Student: The target is an HNH nuclease domain-containing protein from Gammaproteobacteria, and the binder is a 91-residue minibinder.

Target sequence: MEAAHLVPFAESQDDRPVNGIALTPNLHWAMDNLLIAPGPDHRWHVSPSVDALVPDSRWLCELDRQPLVLPRDPRWQPDRDALAWRLDQLRC

Starting binder: MSLEELIEEFREVAKRANGKAAFKINKEKNTATITLIDGRVSANGSLSKEDIDAIDEMEEEFAEHFENPELVSLAFKLFKEFVKEEFGLSQ

Predicted complex (target, then binder):
């Protein structure tokens, strides 16, 4: 639409080769840029910056502190220390 | 079915199911992660490169939580393709 609109992100980048499969581009972008991450409490943590940086981000903001379902097998669960470190980085 | 056709099919189902998905790779740890959300449930699972053949078991666990089995099935077909590409598996 408006060519000067900042981060007109989602629908205009549906064939991105970097991931090959950009199913939900704004979710993918937010995770890649540390705006949303699971925490060691197995809940979503969403940066307060998401509102300003990601268009159409209300559903992302609503994820904040919602629980995640994780597989029962610990081999398929994220490492707890890695989650804590990533959450600490999320403050940006 | 081609990768592009799978993506389109997922997007059509996702519109009906309010579905969202993202895949992530960590090449330092050789792990791949799938996130799937349907407006009610969020699920996240990771597996190492060595455990790739366990993807179907993870899919079964995800399917227990989501109402739309087609959403889960399509997401995991795409996750398998993503994992093969990102880990350089040529089989």

Where do they meet?

Tutor: The binder's third strand pairs with a target loop carrying L68, V69 and W76, while its other strands reach target L27, W44 and W59. All structures and binding effects here are computed, and none has been checked by experiment. Each design mutates the template, meaning the best binder so far.

Student: What does S42->T do?

Tutor: It is predicted to bind worse. In strand 3, S42 hydrogen-bonds to target W44, touches L68 and pairs backbones with V69. Threonine's extra methyl may crowd that spot, but the variant has no reliable pose to confirm it.

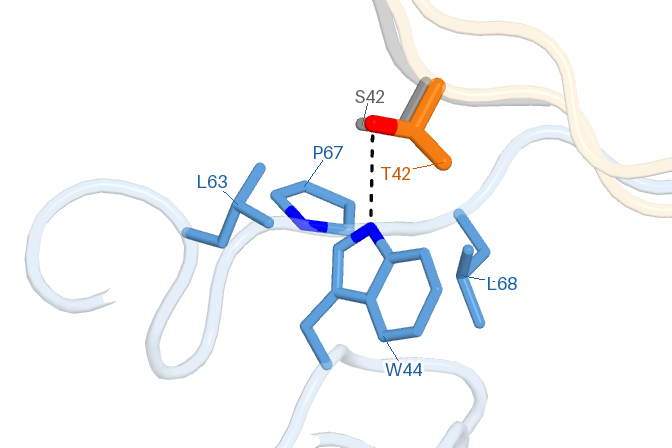
S42->T, with the old side chain gray, the new one orange, and target W44, L63, P67 and L68 blue. Dashes in these pictures mark polar contacts in a single prediction; a bond that most other predictions lack is treated as absent in the text.

Student: And A43->W + L78->W?

Tutor: Predicted affinity decreases sharply. Binder A43 rests against target V69, and L78, in helix 3, against target L23. Two tryptophans may be too bulky, though the binder's placement becomes uncertain and their effects cannot be separated.

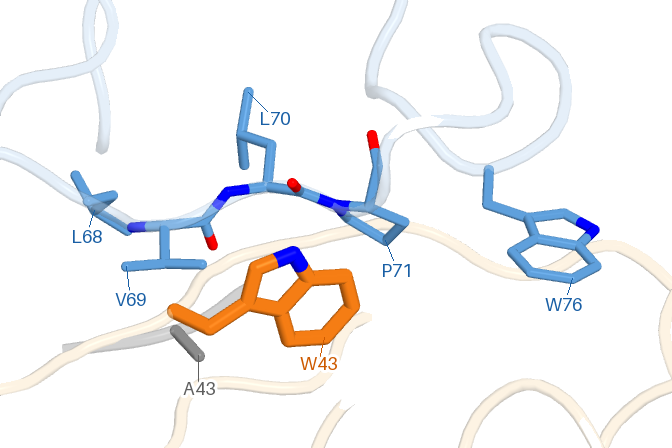
A43->W overlaid on the template's pose, beside target V69, P71 and W76.

Student: What about A43->L alone?

Tutor: This design is predicted to bind far worse. No dependable pose emerges, but the result suggests that strand 3 has little room beside target V69, even for a hydrophobic side chain.

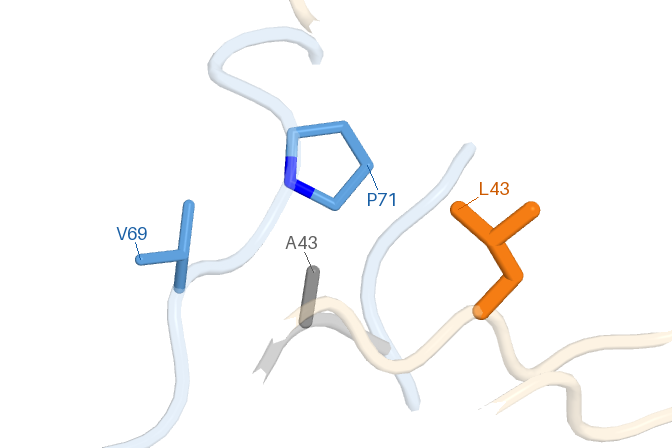
A43->L overlaid on the template's pose, beside target V69 and P71.

Student: How does A22->S + S42->T fare?

Tutor: Predicted affinity decreases. A22, in strand 1, touches target L27, a greasy partner for a hydroxyl. However, the new contacts are uncertain, and S42->T is unfavorable alone, so A22->S may not be to blame.

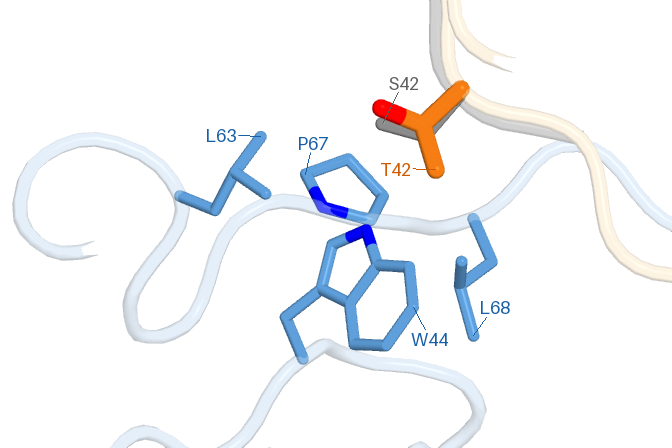
S42->T among target W44, L63, P67 and L68.

Student: And F23->W + E57->R?

Tutor: The pair is predicted to bind worse. F23, in strand 1, lies against target I21 and L23, and E57, in helix 2, against target W76. Either the larger ring or the reversed charge could be responsible; the modeled complex is too uncertain to tell.

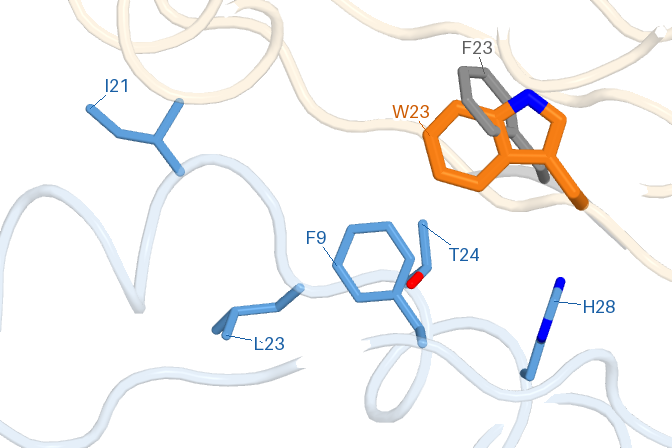
F23->W near target I21, L23 and T24.

Student: What happens with L47->I?

Tutor: Predicted affinity increases, and this becomes the template. L47, in strand 3, only grazes target W76, whereas isoleucine settles against it. Branching at the beta carbon suits strands and may steady this one. Binder N44 and S46 also gain contact with target P78, and binder F82 with target V18.

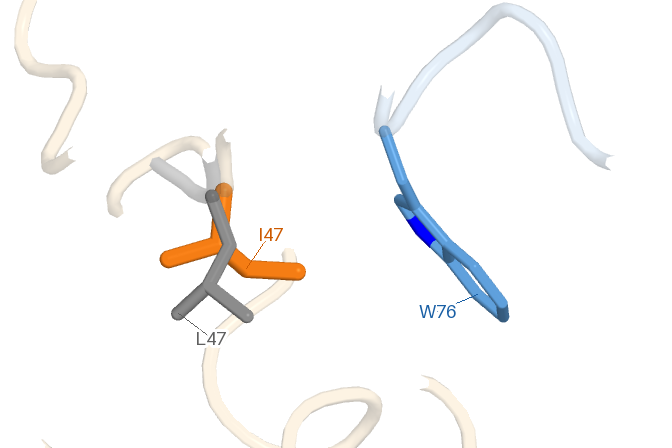
L47->I beside target W76.

Student: And K20->R + D51->E?

Tutor: They are predicted to bind worse. In strand 1, arginine keeps lysine's contacts with target T24, L27 and W59. Loop residue D51 hardly reaches the target, while glutamate forms a salt bridge to its R75 and a hydrogen bond to its W76. These favorable-looking contacts leave the decline unexplained.

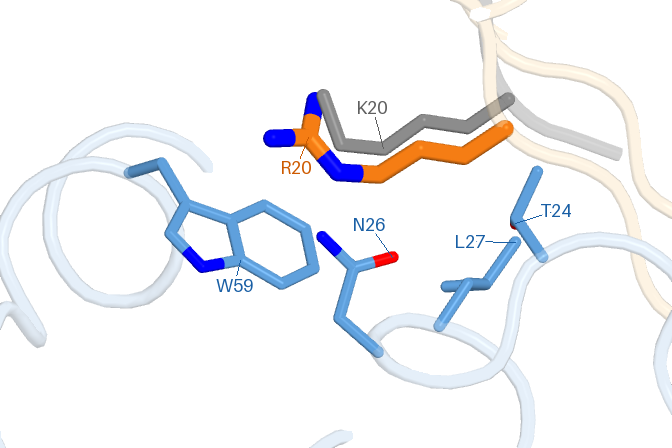
K20->R near target T24, L27 and W59.

Student: What does G45->L do?

Tutor: It brings a large decrease in predicted affinity. G45, in strand 3, just brushes target P71 and W76. The leucine variant cannot be placed reliably; perhaps the strand needs glycine's small size to approach the loop.

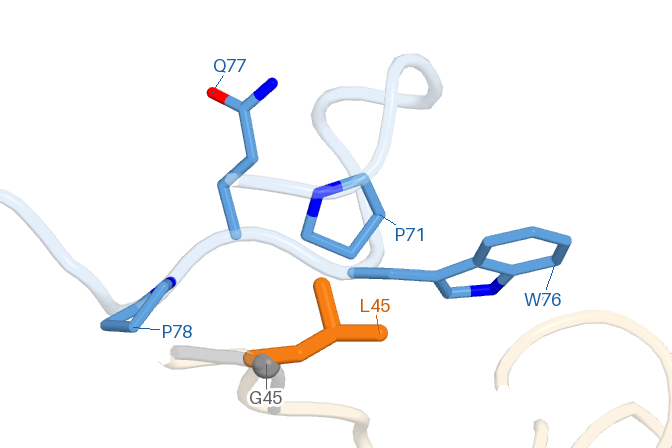
G45->L overlaid on the template's pose, near target P71, W76 and P78.

Student: And N44->I?

Tutor: This design is predicted to bind better and is carried forward. N44, in strand 3, touches target L68 and P78. Isoleucine keeps both, along with the backbone bond to target V69, and adds P38 and L70. That leucine and proline patch probably prefers a hydrocarbon to a polar amide. Elsewhere, binder E57 gains a salt bridge to target R75, and binder A43 loses contact with V69.

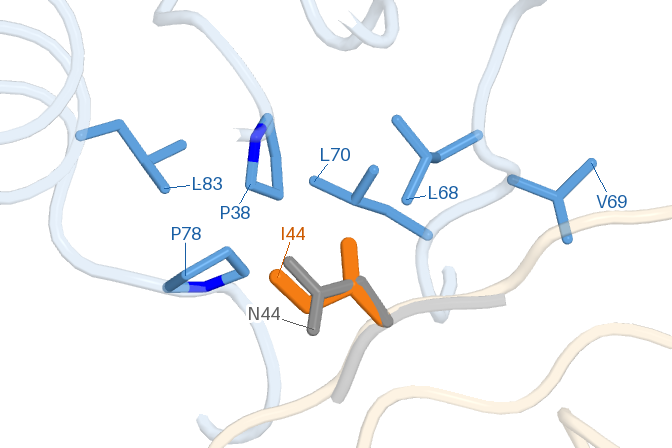
N44->I among target P38, L68, L70 and P78.

Student: How about H65->Y?

Tutor: Predicted affinity decreases. Either ring reaches from helix 2 to target V69, so the contacts offer no clear reason.

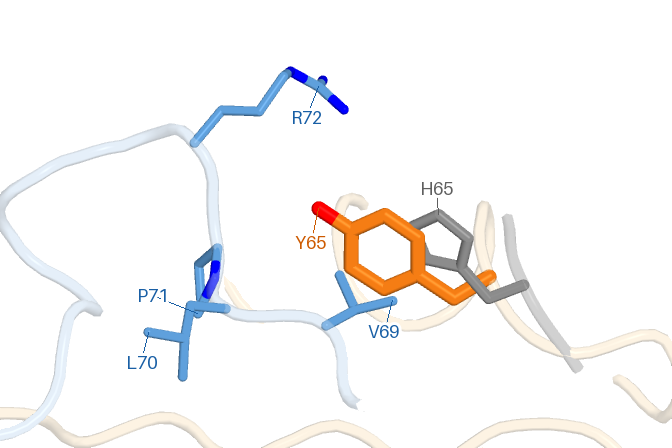
H65->Y near target V69, L70, P71 and R72.

Student: And S46->G?

Tutor: It is predicted to bind much worse. The backbone bond to target W76 survives, but position 46 loses target P78 and binder I44 loses target P38, although A43 regains target V69. Glycine's flexibility may loosen strand 3.

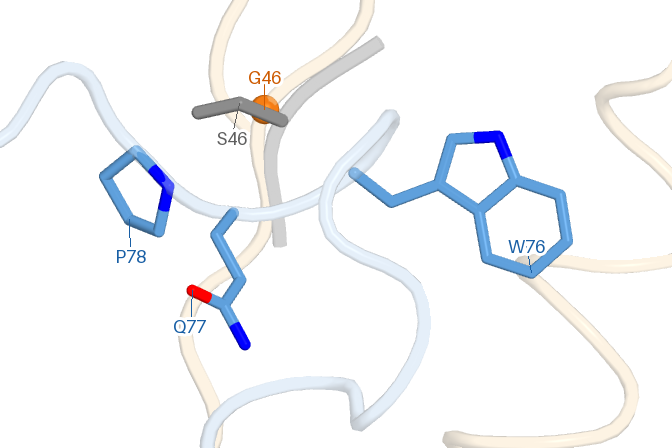
S46->G beside target W76, Q77 and P78.

Student: What comes of N26->D + A54->E?

Tutor: Predicted affinity increases, and both join the template. A54, in helix 2, simply touches target W76. Glutamate keeps that contact, hydrogen-bonds to W76 and forms a salt bridge with target R75. The binder shifts, its E57 giving up R75 and its A43 regaining target V69. Position 26, in strand 1, has no steady contact before or after, so E54 is the likelier contributor, though no design isolates it.

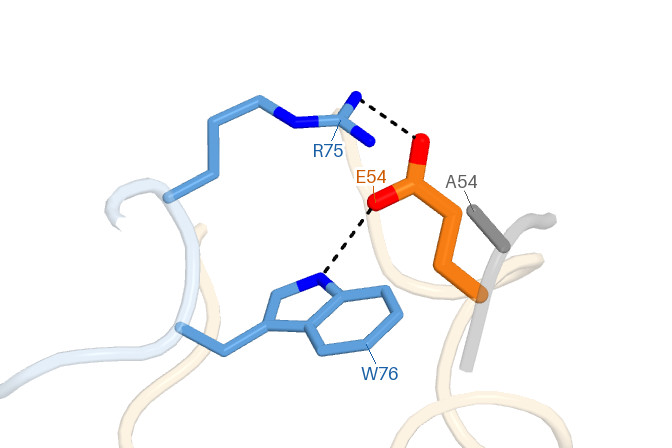
A54->E beside target R75 and W76.

Student: And R11->M + E61->W?

Tutor: Together they are predicted to bind far worse. E61, in helix 2, lies against target P71, R72 and W76 and hydrogen-bonds to the R72 backbone. Tryptophan adds target V69 and L70 but loses R72. In helix 1, position 11 goes from skimming target P8 to touching T24, and the binder moves. The lost hydrogen bond may matter, but either mutation could be responsible.

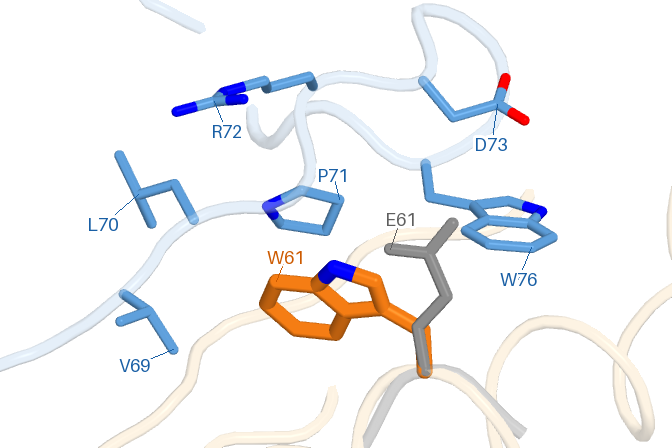
E61->W near target V69, P71, R72 and W76.

Student: What about S46->T?

Tutor: Predicted affinity is essentially unchanged, so the template stays. The pose shifts, and threonine keeps the backbone bond to target W76 while losing P78. Glycine loses that contact too, which suggests that holding the strand's shape matters more here than touching P78.

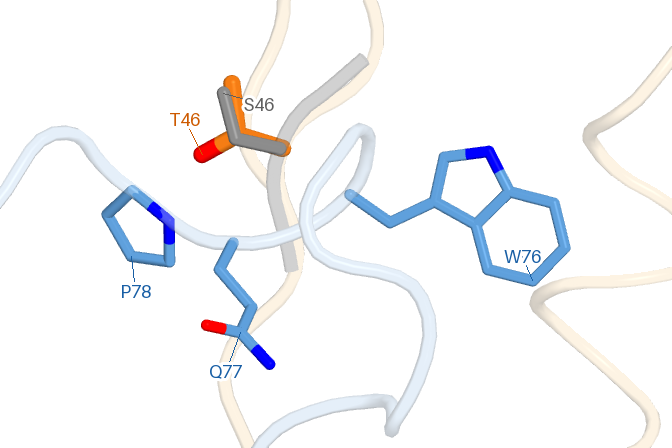
S46->T beside target W76, Q77 and P78.

Student: And H65->F?

Tutor: Predicted affinity decreases steeply. Phenylalanine reaches beyond target V69 to L70 and P71, but the binder repositions: its E54 loses the hydrogen bond to target W76, and its M58 loses target P71. Taken with tyrosine, this suggests that rings larger than histidine fit poorly.

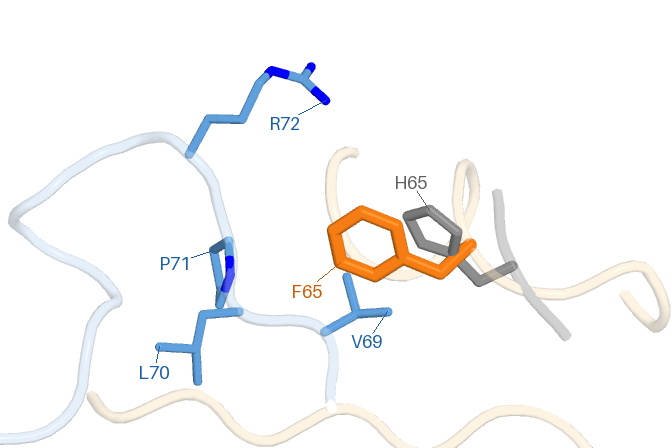
H65->F near target V69, L70, P71 and R72.

Student: How does T35->K fare?

Tutor: It is predicted to bind far worse. T35, in strand 2, nestles against target L27, M31 and W44. A long, charged side chain probably suits that nonpolar surface badly, though no trustworthy pose shows where it goes.

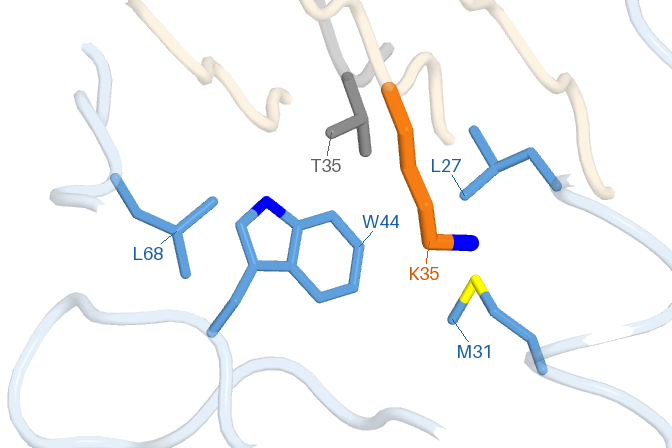
T35->K among target L27, M31, W44 and L68.

Student: What does G45->L do on the current template?

Tutor: Again, predicted affinity decreases greatly. Leucine presses on target P71 and W76, which glycine scarcely meets, but the binder shifts. Its I44, S46 and E54 lose packing against target P38, P78 and W76, respectively. The added bulk seems to pry neighboring contacts apart.

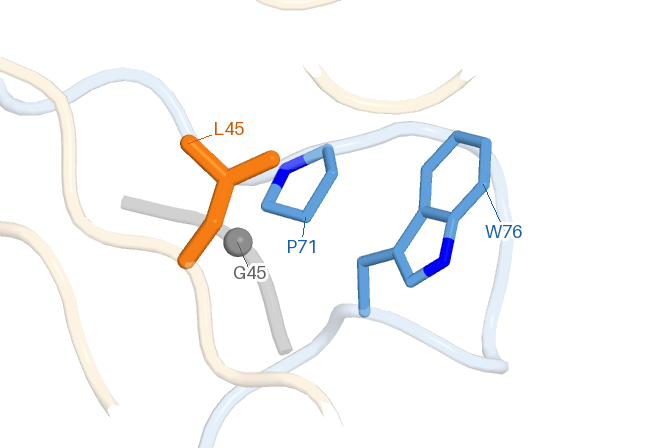
G45->L beside target P71 and W76.

Student: And S42->K?

Tutor: The design is predicted to bind much worse. Lysine keeps the backbone bond to target V69 and touches W44, L63 and Q66, but loses L68 and the hydrogen bond to W44. As the pose changes, binder K20 and T35 leave target L27. Since threonine also fares worse, this spot seems to favor serine's small size along with its hydroxyl.

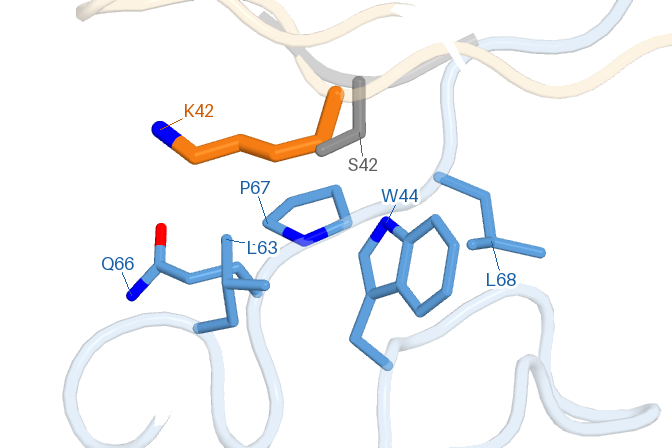
S42->K among target W44, L63, Q66 and L68.

Student: Which design is best overall?

Tutor: The one carrying N26->D + N44->I + L47->I + A54->E. It has a confidently modeled interface and is predicted to bind far better than the start.

Its sequence: MSLEELIEEFREVAKRANGKAAFKIDKEKNTATITLIDGRVSAIGSISKEDIDEIDEMEEEFAEHFENPELVSLAFKLFKEFVKEEFGLSQ

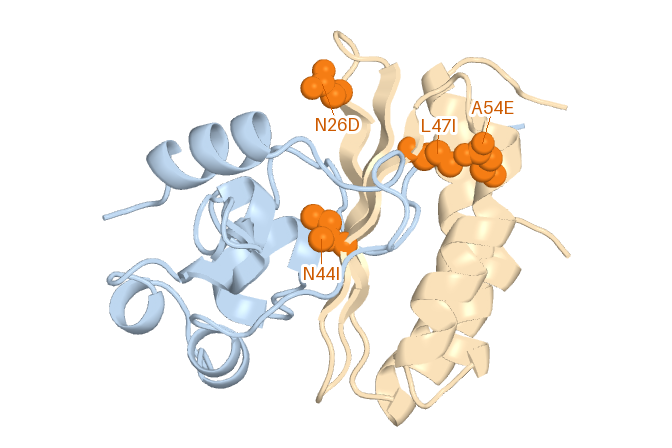
The whole final complex, with the target pale blue, the binder pale orange and the mutated side chains as orange spheres.

Student: So what does this target want from a binder?

Tutor: The predictions favor a strand paired with the target's V69 and W76 backbone through binder positions 42, 44 and 46. Along it, they favor isoleucine at 44 for the leucine and proline patch, isoleucine at 47 against target W76, serine at 42, and serine or threonine at 46. In helix 2, they support keeping E61 by target R72 and H65 by target V69, and probably glutamate at 54 for target R75 and W76.

They argue against bulk at binder positions 42, 43 and 45, glycine at 46, lysine at 35 and larger rings at 65. A side chain that gains contacts can still lower predicted affinity, especially when its neighbors lose theirs.